The starting design was a nanobody, a single antibody domain of 120 residues, set against a DUF1214 domain-containing protein from Flavobacterium psychroterrae. It had no well-defined way of sitting on this target, since the prediction could not place it reliably. All structures and binding effects described here were calculated, and only experiments could confirm them.

The target sequence was: MDPKSEYVISGKKLDAKYWSITAYDENGFLIKNPINKYSYNLEDVKYEADSISYKINLSGVEKKENWLPINDVKKATLIIRLYLPSEKVRDNLTVETLPTIQKVK

The starting nanobody was: QVQLQESGGGLVQPGGSLRLSCAASGSIASDYAMGWYRQTPGNQRELVATILSIGLQLYADSLKGRFTISRENAENTVYLQMNSLKPEDTAIYYCKYSEVTRSGRDLDYWGQGTQVTVSS

Predicted complex (target, then binder):
Amino acid sequence: MDPKSEYVISGKKLDAKYWSITAYDENGFLIKNPINKYSYNLEDVKYEADSISYKINLSGVEKKENWLPINDVKKATLIIRLYLPSEKVRDNLTVETLPTIQKVK
Amino acid sequence: QVQLQESGGGLVQPGGSLRLSCAASGSIASDYAMGWYRQTPGNQRELVATILSIGLQLYADSLKGRFTISRENAENTVYLQMNSLKPEDTAIYYCKYSEVTRSGRDLDYWGQGTQVTVSS
Repeated sequence: MDPKSEYVISGKKLDAKYWSITAYDENGFLIKNPINKYSYNLEDVKYEADSISYKINLSGVEKKENWLPINDVKKATLIIRLYLPSEKVRDNLTVETLPTIQKVK
Repeated sequence: QVQLQESGGGLVQPGGSLRLSCAASGSIASDYAMGWYRQTPGNQRELVATILSIGLQLYADSLKGRFTISRENAENTVYLQMNSLKPEDTAIYYCKYSEVTRSGRDLDYWGQGTQVTVSS
């Protein structure tokens, strides 16, 4: 991902005991930022009105909700971690069941 | 019609490292997921790591950051770097390729599996 661009991660709750989404720089380090926010998980992400869907804003410019900063790096990488996913989630980890990412700017 | 070629397994001592590779060929979609699962006798296969063509990575949390999945941009090849290996990592590791057709169906392809054995 290009850190000067802006992206939106759109997803739904995964049926797992725990999940998180974290951004890293090209060397595998957390991306230093002014709000010390490095990840979102099933408990701290703000959900849409359906209480299932969420959008996470990847940008070098502050956003109002679910902001995940990605500035000051050559390349940013997103990592999802799952703990104890259901059989359905585990067996159907496809582009259809994983979050999508869309460049918005 | 996707073919997967796995390599890199073998015998290694605890604390050691191995790098698995999986090359996909054939009719590769523009949007796909490739990843690794592992299986021990008598158990269901479990997720190790998955990477999407857009670079999004997903890991089983139980790995504690010891494994890294990566993809070559110009190739449809994924790698699993396994560090700090433990005896409990002993398993057959399978490469999986997944795509969703225009009709919305999942198409999954599996590799032949490669044995990783961690033992003194």

Residues are numbered sequentially along each chain, without an antibody numbering scheme. Every substitution was made in the nanobody, on the best design up to that point, called the template.

The first variant, p.Leu52Ile in CDR2, ranked lower than the starting design. Isoleucine keeps the size and hydrophobicity of leucine but branches closer to the backbone. Neither design could be placed reliably on the target, so no contact explained the difference, and leucine was retained.

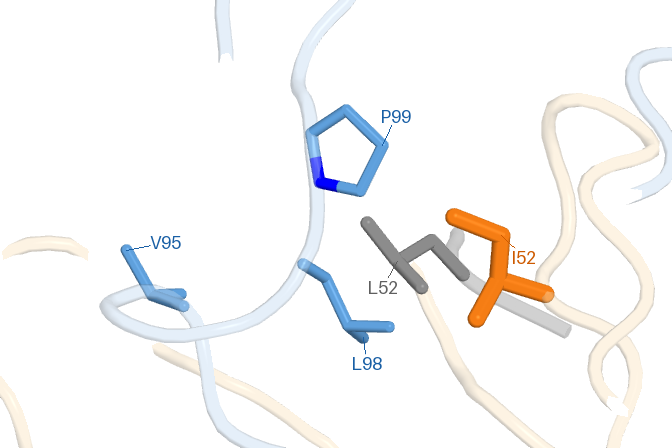
The p.Leu52Ile substitution near target Val95, Leu98 and Pro99, with the old side chain in gray, the new one in orange and target residues in blue. Here and below, any dashes link polar atoms that lie close in one sampled model; the description keeps to bonds found in a majority of the models.

With p.Asp106Val in CDR3, predicted affinity rose. The aspartate had belonged to a binder with no settled position, whereas the valine lay in light contact with target Asn92 and Thr94. Removing a negative charge may have eased the approach to a stretch of the target that includes Asp91 and Glu96, although such faint contacts left the explanation uncertain. This variant became the template.

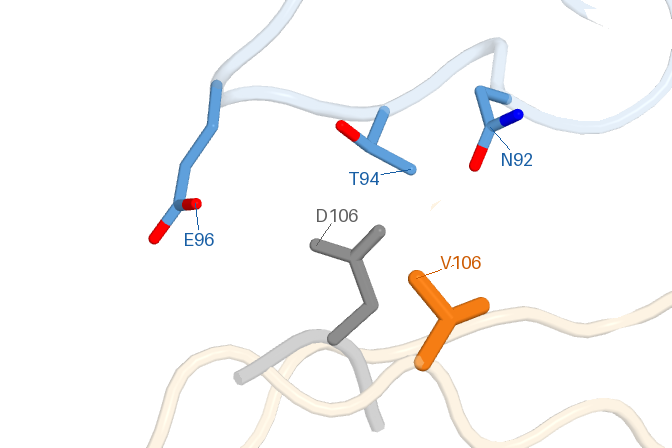
The p.Asp106Val substitution with target Asn92, Thr94 and Glu96.

In CDR1, p.Ala33Val came out far ahead in the prediction. Alanine had only grazed target Leu93, but valine packed against Thr94, Val95 and Leu98 in the same loop. Its extra methyl groups probably filled space beside this largely nonpolar surface.

The interface also adjusted elsewhere. The backbone of binder Arg45 gained a hydrogen bond to target Arg90, binder Thr50 settled against target Leu93, and binder Gly55 formed a main-chain hydrogen bond with target Leu78. In exchange, binder Gln57 and Leu58 gave up their packing on target Ile79 and Leu98, respectively. The template now carried both Val33 and Val106.

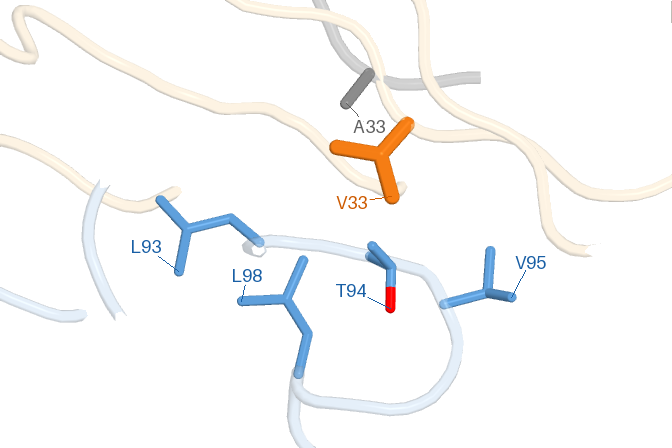
The p.Ala33Val substitution with target Leu93, Thr94, Val95 and Leu98.

Nearby in CDR1, p.Ser30Glu left the ranking essentially unchanged. Neither serine nor glutamate made a persistent contact with the target, so the added length and charge presumably went into solvent. Serine stayed.

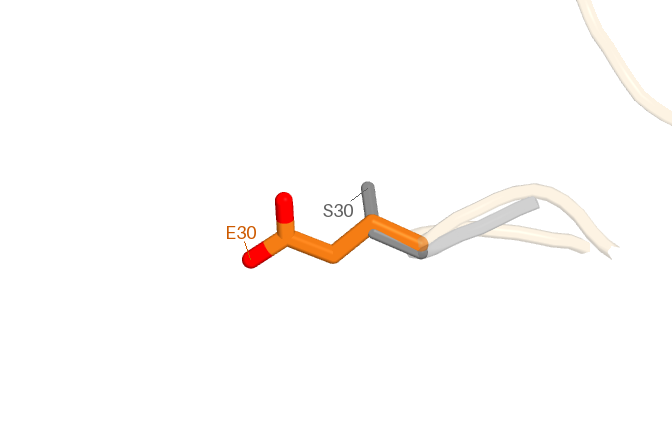
The p.Ser30Glu substitution, with no target residue close enough to be drawn.

Predicted affinity fell sharply with p.Gln57Leu in CDR2. The glutamine's backbone had been hydrogen-bonded to the backbone of target Leu78 and Ile80, pairing with a target strand as in a β-sheet. Leucine kept these bonds and added packing against target Thr77 and Ile79, so the contacts did not account for the loss. Extra hydrophobic contact was no guarantee of a better design, and the substitution was dropped.

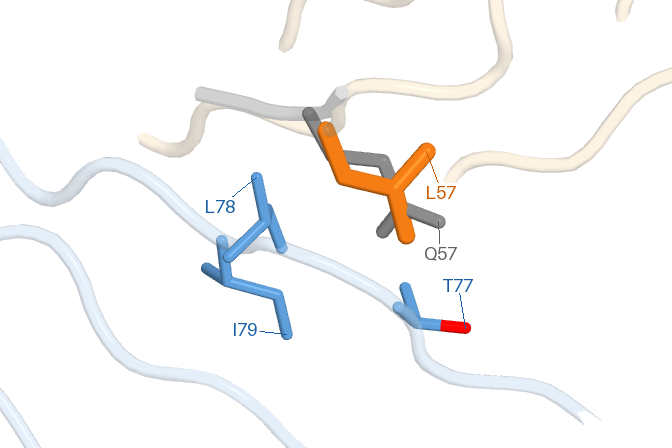
The p.Gln57Leu substitution with target Thr77, Leu78 and Ile79.

Further along CDR2, p.Tyr59Phe also ranked far lower. Tyrosine had packed against target Ile79 and continued the strand pairing through main-chain bonds to Ile80 and Leu82. With phenylalanine, the binder no longer had a dependable position. The residues differ only by a hydroxyl, which therefore seemed important, although none of the tyrosine's identified contacts revealed its role. The template kept Tyr59.

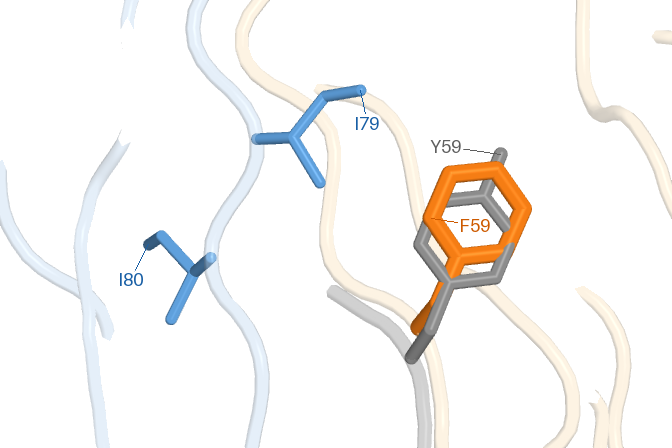
The p.Tyr59Phe substitution with target Ile79 and Ile80.

The CDR3 substitution p.Ser98Asn was expected neither to help nor to hurt appreciably. Serine had just brushed target Leu93, while the longer asparagine hydrogen-bonded to that residue's backbone and packed on Thr94. Meanwhile, binder Leu56 lost its packing against target Leu78, which may have offset the gain. The template was left as it was.

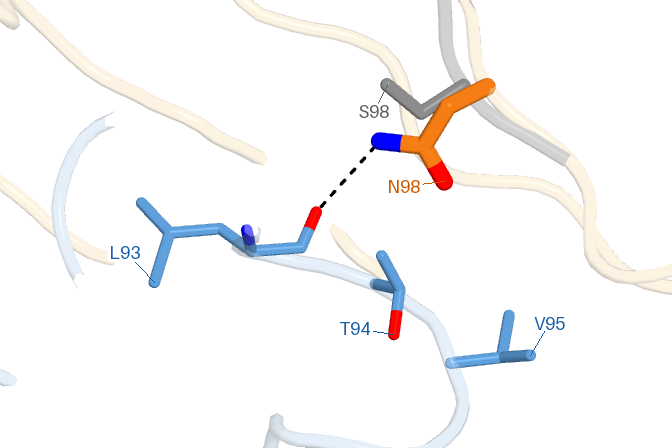
The p.Ser98Asn substitution with target Leu93, Thr94 and Val95.

A variant combining p.Tyr59Phe with p.Ser98Asp and p.Asp108Thr in CDR3 came out far behind in the prediction. In the template, Tyr59 had paired with the target strand, and Ser98 and Asp108 had lightly touched target Leu93 and Asp91, respectively. The variant could not be positioned reliably and was discarded. Because p.Tyr59Phe had done the same alone, the result said little about the CDR3 changes, except that they did not rescue it.

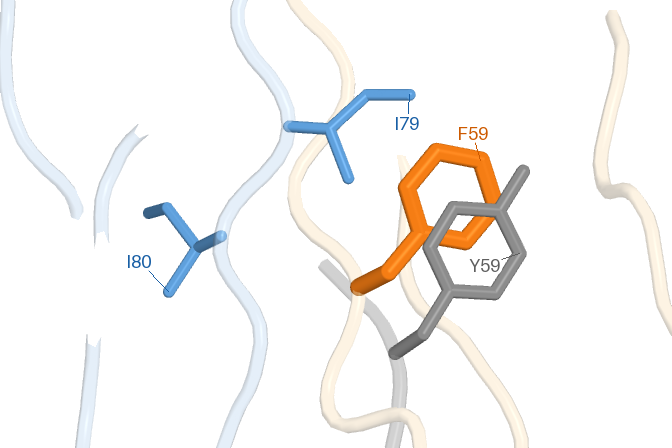
The p.Tyr59Phe substitution with target Ile79 and Ile80, with the variant laid onto the earlier design's pose.

Together, p.Tyr32Trp in CDR1 and p.Gly55Ala and p.Tyr59Phe in CDR2 were expected to hurt binding severely. Binder Tyr32 had made only glancing contact with target Val95, while Gly55 and Tyr59 had bonded to the backbone of the target strand. Again no clear binding position emerged. Tryptophan adds bulk and alanine restricts backbone conformations open to glycine, but the phenylalanine could have caused the loss by itself. None of these changes was kept.

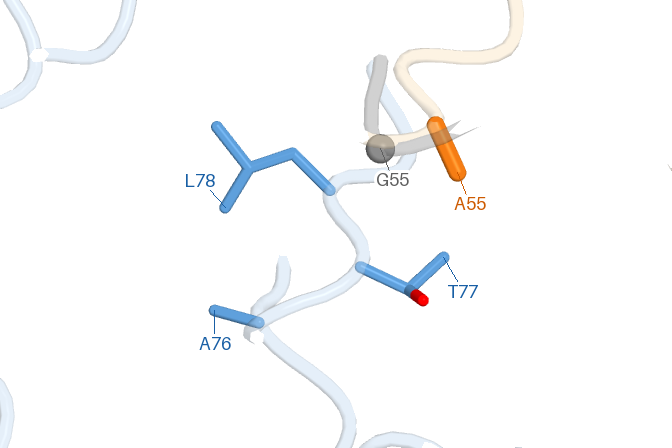
The p.Gly55Ala substitution with target Ala76, Thr77 and Leu78.

Introducing p.Val33Ser, p.Leu56Phe and p.Lys96Met, one in each CDR, produced a large fall in predicted affinity. Binder Val33 had packed on target Thr94, Val95 and Leu98, binder Leu56 on target Leu78, Ile80 and Pro99, and binder Lys96 had hydrogen-bonded to the backbone of target Asp91. The variant had no stable placement and was set aside. Serine offers less nonpolar surface, phenylalanine might crowd the leucine's site, and methionine cannot donate the lysine's hydrogen bond. Each was a plausible cause, and this variant could not separate them.

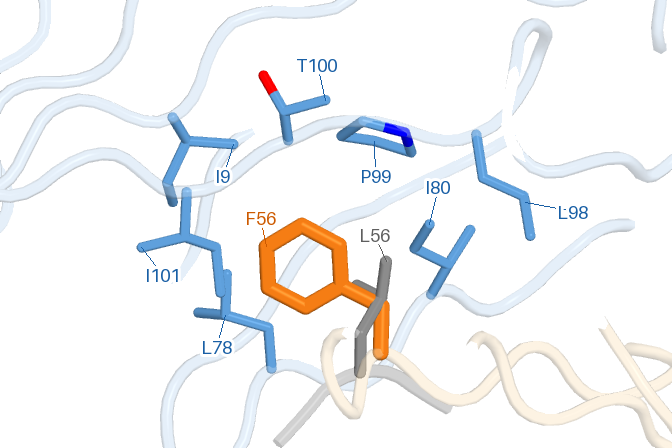
The p.Leu56Phe substitution with target Ile9, Leu78, Ile80, Leu98, Pro99, Thr100 and Ile101, with the variant laid onto the earlier design's pose.

The combination of p.Gln57Leu and p.Leu58Val in CDR2 with p.Val100Leu in CDR3 ranked far below the template. Leu57 again kept the strand pairing and added packing on target Thr77 and Ile79. Binder Leu58 had reached target Ile80, Leu82 and Leu93, but the shorter valine reached only Ile80. Binder Val100 had rested on target Thr94, Val95 and Glu96, whereas leucine made no lasting contact. The hydrogen bond from binder Gln44 to target Glu87 also disappeared. Since p.Gln57Leu alone had caused a large drop, neither companion could be blamed with confidence. The template stood.

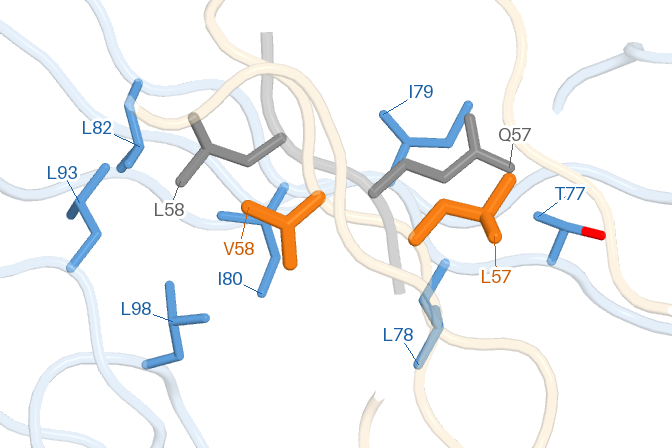
The p.Gln57Leu and p.Leu58Val substitutions with target Thr77, Leu78, Ile79, Ile80, Leu82, Leu93 and Leu98.

In CDR2, p.Ile54Tyr came out about level in the prediction. Isoleucine had skimmed target Thr77, and tyrosine found no steady partner. Binder Gln57 regained its packing on target Ile79, while the contact of binder Thr50 with target Leu93 and the bond from binder Gly55 to target Leu78 were lost. Position 54 appeared to lie at the rim of the interface, with room for a large side chain but little use for one. Isoleucine remained.

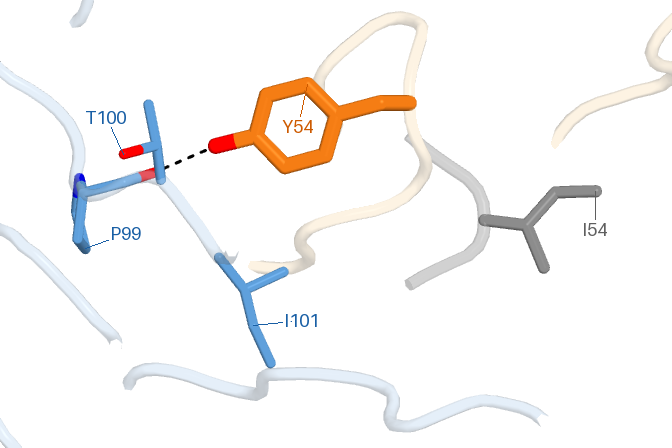
The p.Ile54Tyr substitution with target Pro99, Thr100 and Ile101, with the old binder laid onto the new pose.

Back in CDR1, p.Val33Thr was expected to hurt greatly. Valine had packed against target Thr94, Val95 and Leu98, and with threonine the binder's placement became uncertain. Threonine has nearly the same shape but replaces a methyl with a hydroxyl, which is costly to bury without a hydrogen-bonding partner. Taken with the poorer showing of alanine, and consistent with the serine-containing variant, this suggested that the site needed both bulk and a nonpolar surface. Valine was kept.

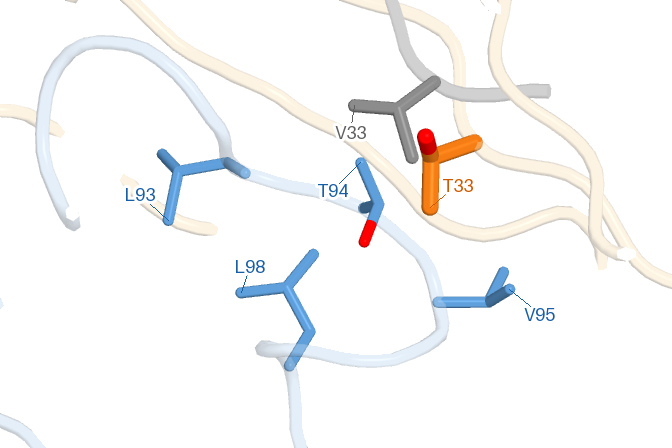
The p.Val33Thr substitution with target Leu93, Thr94, Val95 and Leu98.

The variant p.Gln57Glu finished far behind in the prediction. Glutamine had paired through its backbone with target Leu78 and Ile80, but the similarly sized glutamate left the binder without a defined position. With both a hydrophobic and an acidic replacement faring badly, a neutral polar side chain seemed preferred here, although backbone contacts alone could not say why. Gln57 stayed in the template.

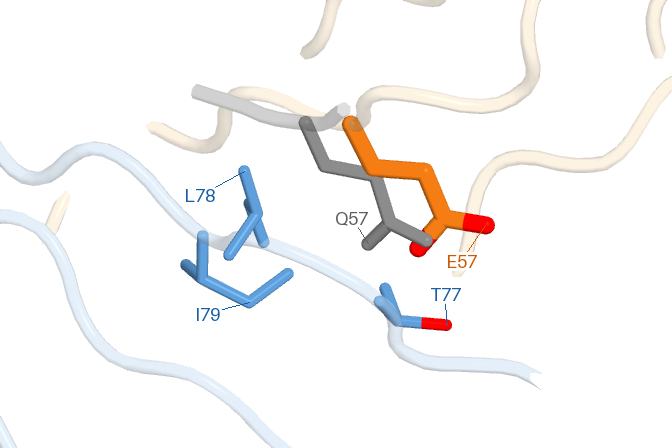
The p.Gln57Glu substitution with target Thr77, Leu78 and Ile79.

Predicted affinity rose when p.Ile54Pro and p.Leu58Val in CDR2 were combined with p.Ser98Asn in CDR3. Proline, like isoleucine, only grazed target Thr77. Binder Val58 packed on target Ile80 and Leu82 but gave up the leucine's contact with Leu93. Binder Asn98 replaced the serine's faint contact with a hydrogen bond to the backbone of target Leu93 and packing on Thr94, which binder Val100 no longer packed against.

Proline may have stiffened the turn leading into the paired strand, and valine generally suits a β-strand. However, p.Ser98Asn had been neutral alone and the others were never tested singly, so the gain belonged to the set. All three entered the template.

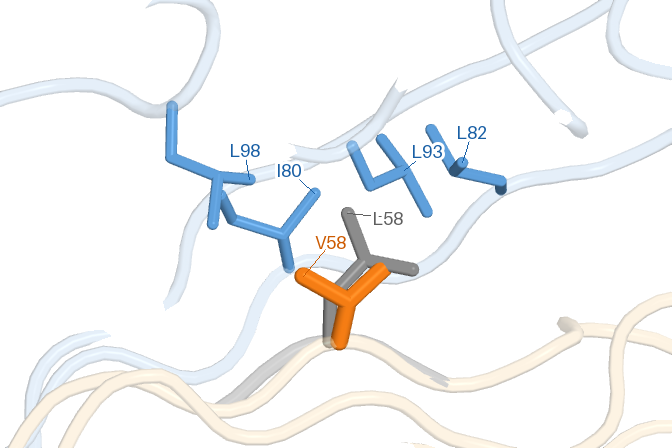
The p.Leu58Val substitution with target Ile80, Leu82, Leu93 and Leu98.

On this template, p.Val100Leu made no real difference to the ranking. Valine and leucine both packed against target Val95 and Glu96, so the extra carbon apparently reached nothing new. Valine was retained.

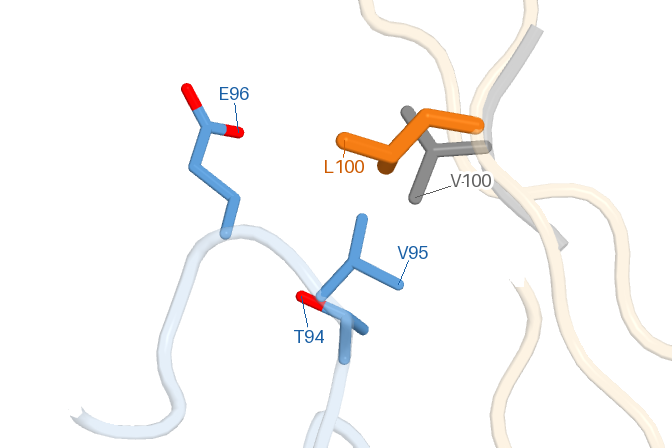
The p.Val100Leu substitution with target Thr94, Val95 and Glu96.

The best design overall carried p.Ala33Val, p.Ile54Pro, p.Leu58Val, p.Ser98Asn and p.Asp106Val. It ranked far higher than the starting nanobody and had a confidently predicted interface.

Its sequence was: QVQLQESGGGLVQPGGSLRLSCAASGSIASDYVMGWYRQTPGNQRELVATILSPGLQVYADSLKGRFTISRENAENTVYLQMNSLKPEDTAIYYCKYNEVTRSGRVLDYWGQGTQVTVSS

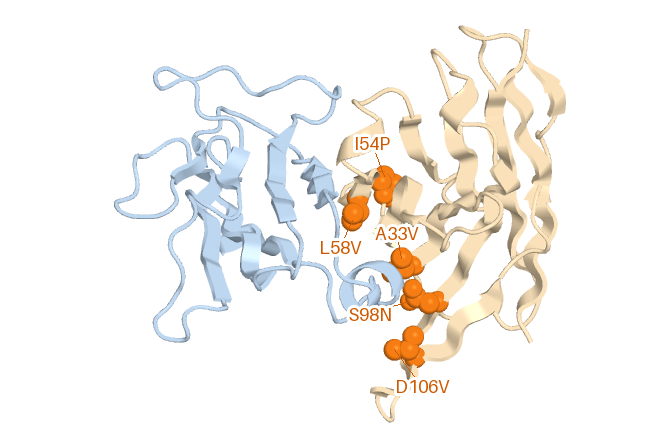
The whole final complex, with the target in pale blue, the binder in pale orange and the side chains that differ from the start as orange spheres.

The predictions favored a binder that paired with the target strand from Leu78 to Leu82, using the backbones of Gly55, Gln57 and Tyr59 in CDR2 and Asp61 in the framework. Along this strand they preferred a neutral amide at binder position 57 and tyrosine at 59, with the aliphatic Leu56 and Val58 covering target Ile80, Leu82, Leu98 and Pro99.

The target loop from Leu93 to Glu96 was met mostly by modest nonpolar side chains. Binder Val33 was the clearest preference, supported by Leu47, Thr50, Leu52, Val106 and either valine or leucine at position 100. Polar groups found partners in and beside the adjoining target helix. Binder Tyr37, Gln44 and Arg45 hydrogen-bonded to target Arg90, Gln44 also reached Glu87, and binder Lys96 and Asn98 bonded to the backbones of target Asp91 and Leu93, respectively. Most of these supporting residues were never varied alone.

Binder positions 30 and 54 tolerated the changes tried. The predictions argued against alanine or a polar side chain at 33, leucine or glutamate at 57, phenylalanine at 59, aspartate at 106 and, less certainly, isoleucine at 52.